# Mutating a minibinder against copper resistance protein CopC

The target is copper resistance protein CopC from Alphaproteobacteria.

Target sequence: MLKSLIVAFSLLAAGPALAQHAHGAQKGPNGGPLEDVAGVHAELVVSGETLTFHVVDEAGKPVDTAGFTGSAMLASGADRKTIQLTAGGQTLAGTAPSTIVKGTAVTLLIKTPAGKSGQAKFTTP

Starting binder sequence: SPEEDEERRVDLAILMQKYGAKLKSEKDKKESAEMYQELLNSPPEEVEKIFEEYLKWIKEKLA

Co-folded model of the target and the binder:
């Protein structure tokens, strides 16, 4: 009978770190920056002119975005554009008027069907 | 509370974007986006004033 109980106790001390995510440094399943907003996590993926936010819960499970409202502001230098986001099953997505360059500041605004609102800030990869 | 203040700011900014999406001219779209950013960066006591100014402005543009 060996002393295996001693080690398992120490792993639970990391529990507080599981309740918090380091913003801007964390990546989602699609390799994009991941941020907390309005009680969910949003991962930004950019392709050409398209901004896509993949929405997951705190456990990383995809969230149905039906009934979400979303807006994104893109800022580059003095240029400011806002776009409305459309629910796409488990995403919120919108199209910018031109190709989205690396290093663009993006402010995401979300309101959930439960009435929770929040904002998150990203820099495009 | 700071949480309620942030929720109000975000709610009003979302409304600004919805109204601003109806604008046709690029000059007006740019101005709308600047007021949107101004609201998001404002202290809580200025939020309602900025939104009321936006409503007056957007009403004239969409009339």
């Amino acid at each position: 009978m060996l002393k295996s109980l001693i080690v398992a106790f120490s792993l639970l001390a990391a529990g507080p770190a599981l309740a918090q995510h380091a913003h801007g440094a964390q990546k989602g399943p699609n390799g994009g920056p991941l941020e907390d907003v309005a009680g969910v996590h949003a991962e930004l993926v950019v392709s050409g002119e398209t901004l896509t936010f993949h929405v997951v819960d705190e456990a990383g499970k995809p969230v149905d975005t039906a009934g979400f409202t979303g807006s994104a502001m893109l800022a580059s230098g003095a240029d400011r554009k806002t776009i409305q986001l459309t629910a796409g099953g488990q995403t919120l997505a919108g199209t910018a008027p031109s190709t989205i360059v690396k290093g663009t500041a993006v402010t995401l605004l979300i309101k959930t069907p439960a009435g929770k609102s929040g904002q998150a800030k990203f820099t495009t990869p | 509370s700071p949480e309620e203040d942030e929720e109000r700011r975000v709610d009003l900014a979302i409304l600004m974007q919805k109204y601003g999406a109806k604008l046709k001219s690029e000059k007006d779209k740019k101005e709308s986006a600047e007021m949107y950013q101004e609201l998001l960066n404002s202290p809580p006591e200025e939020v309602e004033k900025i939104f009321e100014e936006y409503l007056k402005w957007i009403k004239e543009k969409l009339a």

All structures here are modelled, so every effect on binding is a prediction rather than a measurement.

## Variant 1: E6P

E6P, in the binder's first helix, is predicted to weaken binding greatly. Glu6 lies against the target's Gln119 and hydrogen bonds to it, whereas the proline variant cannot be placed reliably on the target. Proline cannot make that side-chain bond and tends to disrupt helices, either of which could contribute.

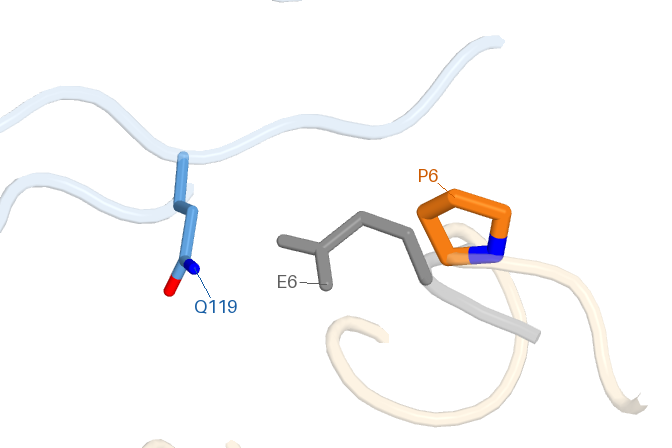
E6P beside the target's Gln119, with the old side chain gray, the new one orange and the target residue blue. Only one of the repeated predictions is pictured each time, with dashes for its possible hydrogen bonds; a bond that most other predictions lack is treated as absent in the text.

## Variant 2: E6T

With E6T, predicted affinity is lower than for the starting design. The binding arrangement is again uncertain, so no new contacts can be described. Threonine is uncharged and branches next to the backbone, which may suit both the helix and the approach to the target's Gln119 less well. Glu6 stays.

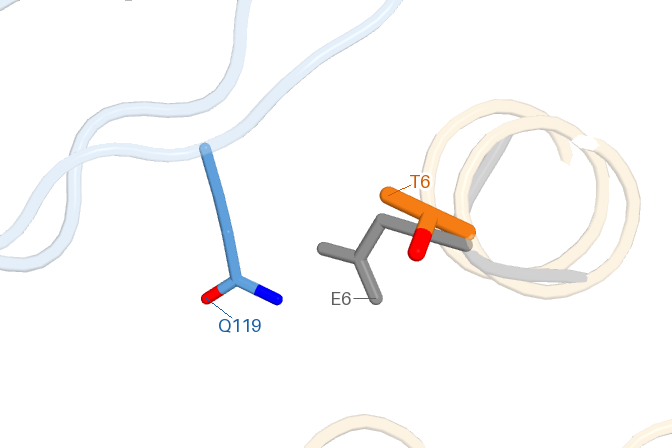
E6T near the target's Gln119, with the variant superimposed on the earlier design's pose.

## Variant 3: I14L, Q17M and Q37E

Combining I14L and Q17M in the first helix with Q37E in the second improves the modelled interface greatly. Leu14 rests on the target's Thr69 and Leu109, as isoleucine does. Met17 keeps glutamine's contact with the target's Ser71, trades packing at Ile83 and Gln84 for Thr82 and Leu109, and forms a backbone hydrogen bond with Gln84. Glu37 stays against the target's Met73 and Arg80, turning a hydrogen bond with Arg80 into a salt bridge.

Added hydrophobic packing and charge pairing may outweigh losses at the binder's Tyr36, which gives up its hydrogen bond to the target's Ser71 and its packing on Met73 and Leu109. No single mutation can take the credit, and all three are carried forward.

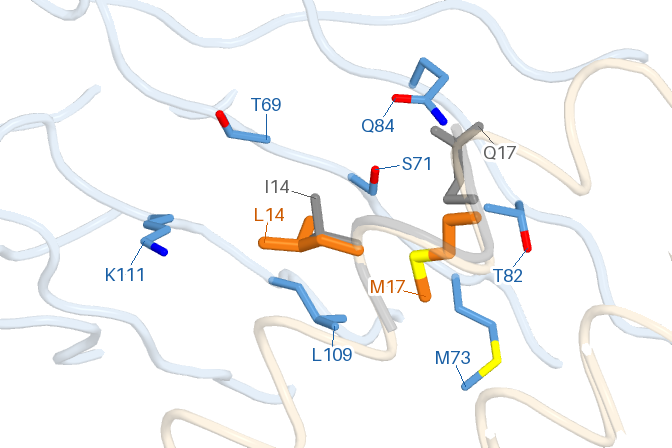
Q17M and I14L among the target's Thr69, Ser71, Thr82, Gln84 and Leu109.

## Variant 4: K30I

K30I, in the second helix, outperforms the best design so far in silico. Both lysine and isoleucine only graze the target's Ala78, Asp79 and Arg80, so the contacts do not explain the gain. Removing a positive charge near Arg80 is one possible contribution. Ile30 is kept.

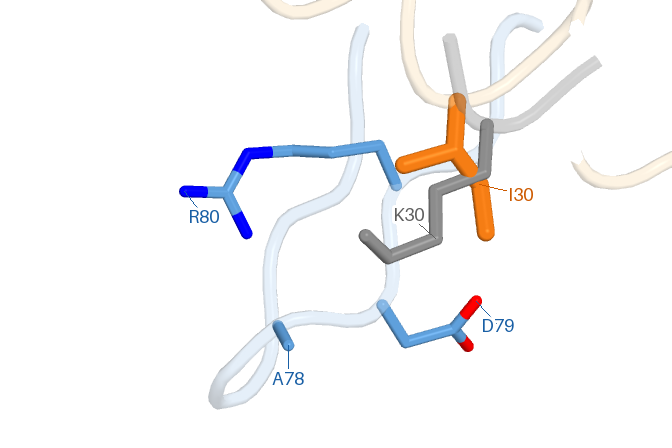
K30I beside the target's Ala78, Asp79 and Arg80.

## Variant 5: Y36V

Predicted affinity is higher with Y36V, also in the second helix. Tyr36 by now only brushes the target's Met73 and Thr82, while the smaller valine packs against Met73. The binder's Met17 also settles against the target's Ala72 as well as Ser71. Removing a bulky, poorly engaged ring may let its neighbors fit more closely. Val36 joins the best design so far.

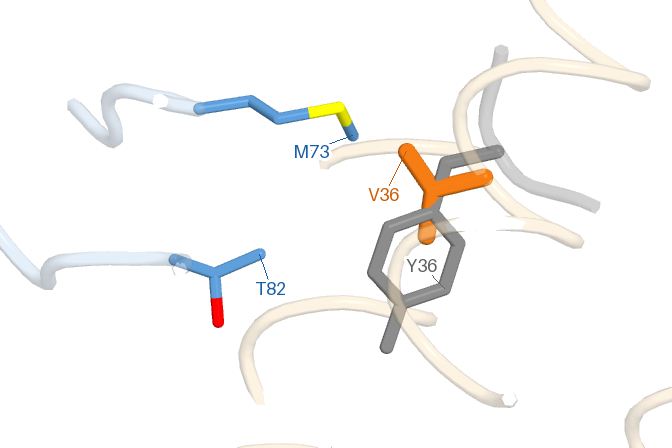
Y36V with the target's Met73 and Thr82.

## Variant 6: E37D

E37D leaves predicted affinity about the same. Like glutamate, Asp37 touches the target's Met73 and forms a salt bridge with Arg80. The side chain is one carbon shorter, which suggests that charge matters more here than exact reach. Glu37 is retained.

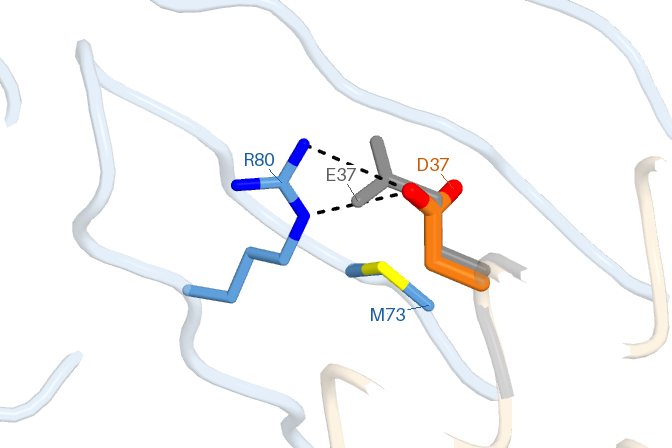
E37D with the target's Met73 and Arg80.

## Variant 7: K18T, V36R and E37W

The modelled interface deteriorates sharply when K18T, in the first helix, accompanies V36R and E37W. Lys18 only skims the target's Gln84, and Thr18 makes no lasting contact. Arg36 keeps the contact with the target's Met73 and adds a hydrogen bond to Thr82. Trp37 also meets Met73 but loses the salt bridge to Arg80.

The binder's Leu40 gains contact with Met73, but Met17 loses its packing on the target's Ala72 and Met73 and its backbone hydrogen bond with Gln84. Crowding and the lost charge pair are plausible causes, though they cannot be separated here. None of these mutations is kept.

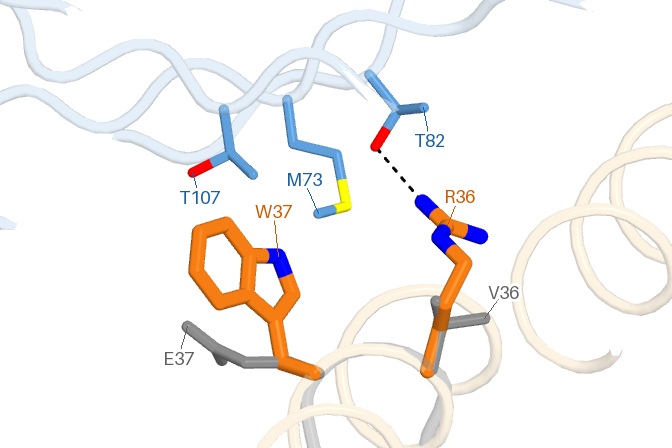
E37W and V36R near the target's Met73, Thr82 and Thr107, with the old binder superimposed on the new pose.

## Variant 8: E37L

On its own, E37L is predicted to impair binding. Leucine preserves packing on the target's Met73 but cannot form the salt bridge with Arg80. The binder's Ile30 gains contact with Arg80, while Met17 loses its hold on the target's Ala72 and Gln84. Since aspartate is tolerated, the missing negative charge is a likely cause. Glu37 stays.

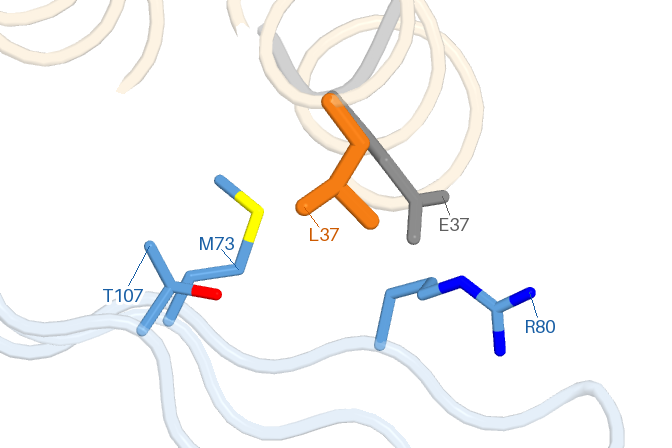
E37L among the target's Met73, Arg80 and Thr107.

## Variant 9: L14G, I30L and L40S

The variant carrying L14G, I30L and L40S underperforms in silico by a wide margin. Gly14 has no side chain to replace leucine's packing on the target's Thr69, Gly70 and Leu109. In the second helix, Ser40 exchanges packing on Leu109 for a backbone hydrogen bond with the target's Gln119, and Leu30 rests on Arg80.

The binder shifts, gaining contacts that include a hydrogen bond from its Asn41 to the target's Lys121, while Met17 loses those with the target's Ala72 and Gln84. New polar contacts probably cannot repay the removal of two leucines from Leu109, and glycine may also loosen the helix. The variant is set aside.

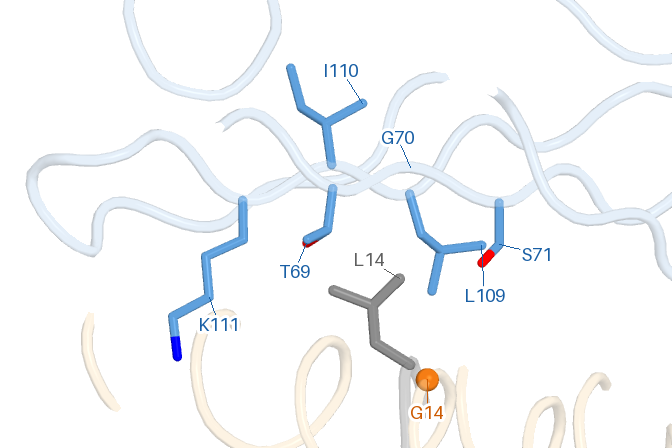
L14G facing the target's Thr69, Gly70, Ser71, Leu109, Ile110 and Lys111.

## Variant 10: I30K, A33E and E37D

Together, I30K, A33E and E37D in the second helix perform about as well in silico as the best design so far. Ala33 touches only the target's Arg80, whereas Glu33 extends to Lys81 and Thr82 and hydrogen bonds with the latter's side chain and backbone. Asp37 keeps the salt bridge, and Lys30 has no persistent contact.

The binder's Leu14 gains the target's Ile110, but Leu40 leaves Leu109. Gains at position 33 may offset the reversal of K30I, although no variant isolates A33E. The combination is not carried forward.

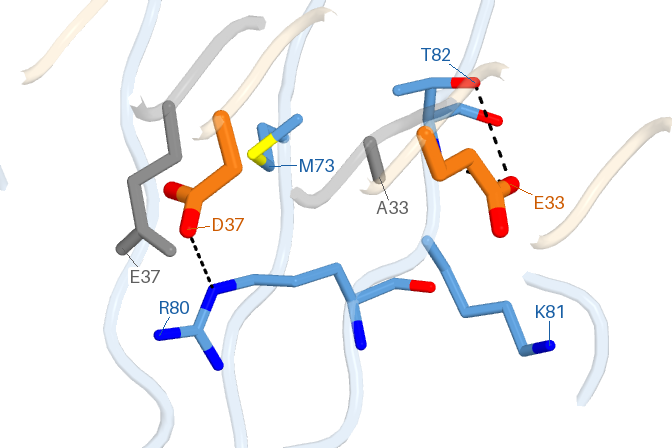
A33E and E37D with the target's Met73, Arg80, Lys81 and Thr82.

## Variant 11: D11G

Predicted affinity is lower with D11G in the first helix. Asp11 lies against the target's Lys111, forms a salt bridge with it and hydrogen bonds to Ser117. Glycine loses all of this, and new packing between the binder's Glu37 and the target's Arg80 apparently does not compensate. Greater helix flexibility may add to the cost. Asp11 is retained.

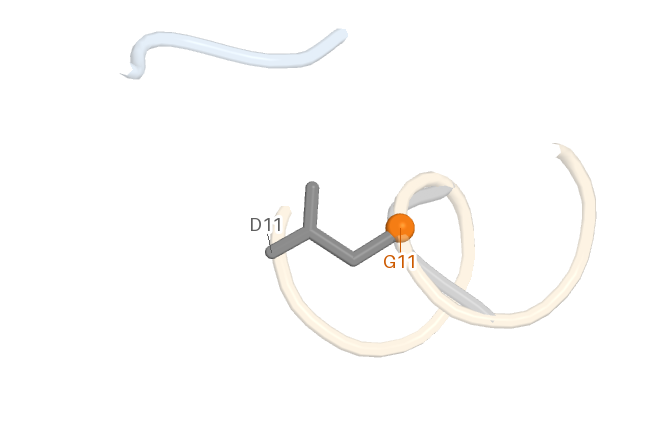
D11G with the old binder superimposed on the new pose and no target residue near enough to draw.

## Variant 12: E6D

E6D has little effect on predicted binding. Asp6 loses glutamate's packing against the target's Gln119 but preserves the hydrogen bond. Set beside the proline and threonine results, this suggests that a carboxylate able to reach Gln119 is the useful feature. The best design so far keeps Glu6.

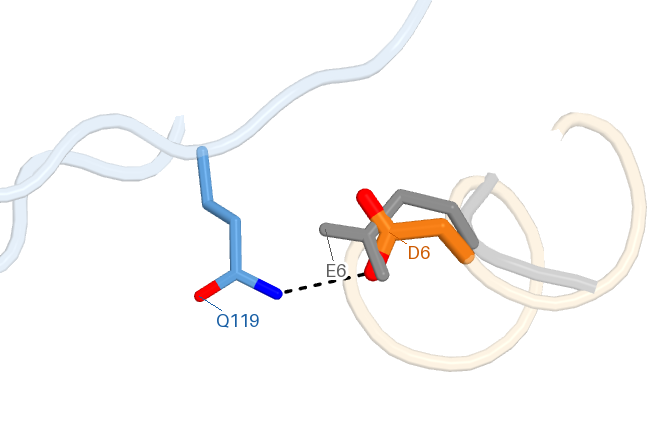
E6D beside the target's Gln119.

## Variant 13: L40H

With L40H, the modelled interface deteriorates severely. Leu40 sits on the target's Leu109, whereas histidine contacts Met73 and hydrogen bonds to Gln119. Elsewhere the binder's Leu14 and Glu37 gain packing, while its Val10 and Met17 lose some. A polar ring seems a poor substitute for leucine against a hydrophobic partner, even when it finds a hydrogen bond. Leu40 stays.

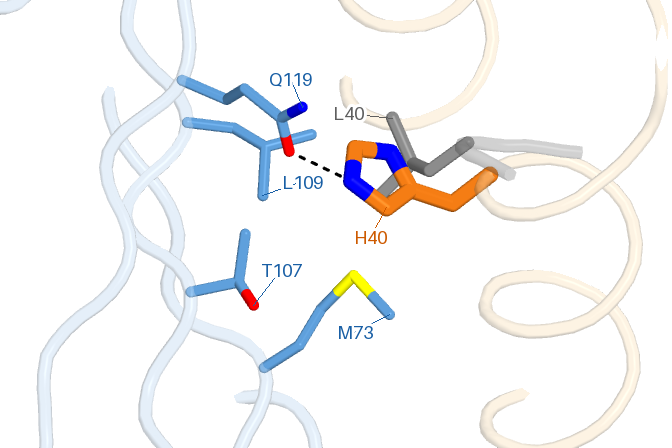
L40H among the target's Met73, Thr107, Leu109 and Gln119.

## Variant 14: E7L, M17N and L40S

The combination of E7L, M17N and L40S is predicted to weaken binding. In the first helix, Leu7 keeps glutamate's contact with the target's Ser117 and adds Lys116. Asn17 hydrogen bonds to the target's Ser71 and retains contacts with Thr82 and Gln84, but lacks methionine's reach to Ala72, Met73 and Leu109. Ser40 again trades Leu109 for a backbone hydrogen bond with Gln119.

Although the binder's Leu14 gains the target's Ile110 and Lys111, reduced hydrophobic packing at positions 17 and 40 may dominate. The individual effects are unresolved, and none of the mutations is kept.

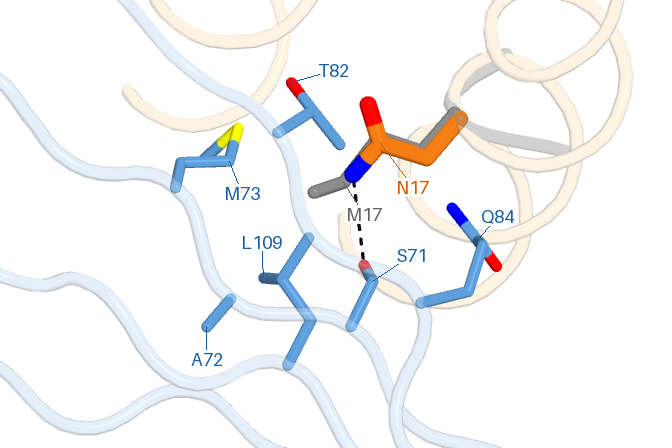
M17N with the target's Ser71, Ala72, Met73, Thr82, Gln84 and Leu109.

## Variant 15: V10H

V10H, in the first helix, underperforms in silico. Histidine touches the same target residues as valine (Leu109, Ser117, Gly118 and Gln119) and adds a hydrogen bond to Gln119. However, the binder's Glu6 loses its own bond to Gln119, and Glu7 and Asp11 lose their contacts with Ser117. The larger ring appears to gain its bond at its neighbors' expense. Val10 is retained.

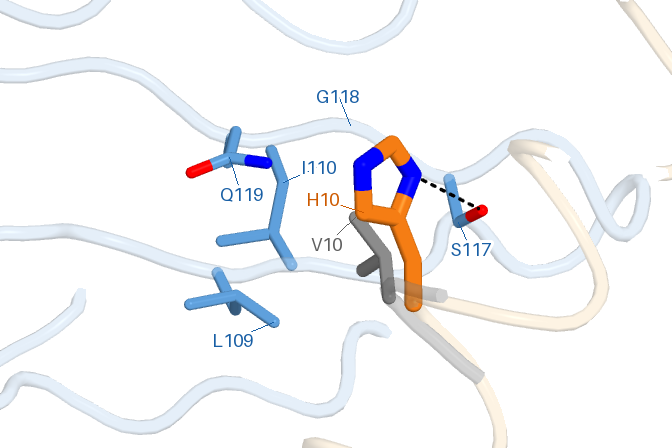
V10H against the target's Leu109, Ile110, Ser117, Gly118 and Gln119.

## Variant 16: A13Y

Predicted affinity is far lower with A13Y in the first helix. Ala13 scarcely reaches the target's Leu109, while tyrosine presses on Leu109 and Ser71 and hydrogen bonds to the serine. The binder's Leu40 gains the target's Met73, but Leu14 loses Leu109, Val10 loses Gln119, and the Glu6 hydrogen bond disappears. The ring may act as a wedge that disturbs the helix's fit. Ala13 stays.

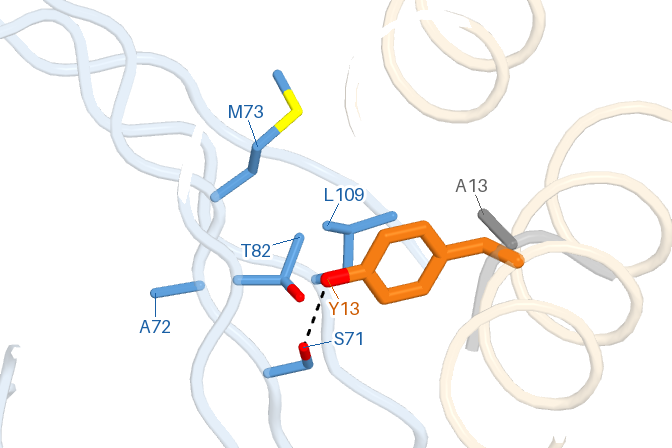
A13Y among the target's Ser71, Ala72, Met73, Thr82 and Leu109.

## The final design: I14L, Q17M, K30I, Y36V and Q37E

Variant 5 is the best overall. It far outperforms the starting design in silico, and its interface is predicted with confidence.

Final binder sequence: SPEEDEERRVDLALLMMKYGAKLKSEKDKIESAEMVEELLNSPPEEVEKIFEEYLKWIKEKLA

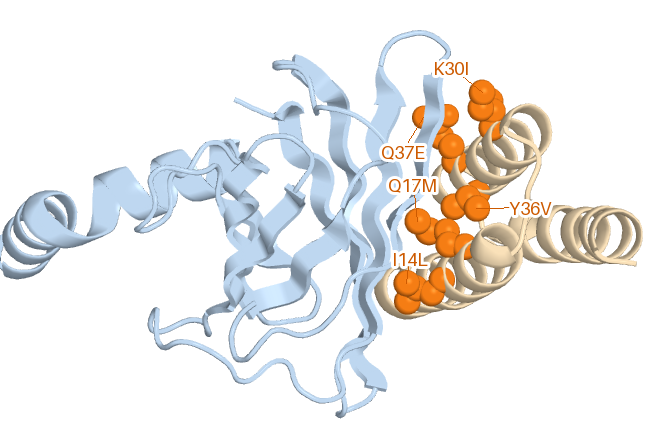
The whole final complex, with the target pale blue, the binder pale orange and side chains that differ from the start as orange spheres.

## What CopC wants from a binder

The predictions favor two helices that lay nonpolar side chains across the target's strands. The binder's Val10, Leu14, Met17 and Leu40 gather around the target's Leu109, while Met17 and a compact Val36 cover its Met73. Position 13 fares better with alanine than with tyrosine. Isoleucine is preferred to lysine at position 30 when changed alone, for reasons the contacts leave open.

Around this center, the models favor acidic binder residues: position 6 for the target's Gln119, position 11 for Lys111 and Ser117, and position 37 for Arg80. Either glutamate or aspartate serves at 6 and 37.

The predictions argue against proline or threonine at 6, glycine at 11, bulky rings at 10 and 13, a polar replacement for Leu40 and loss of the charge at 37. Combinations that strip hydrophobic packing from 14 or 17 also fare poorly. In these models, an added hydrogen bond seldom pays when it displaces nonpolar packing or the contacts of neighboring residues.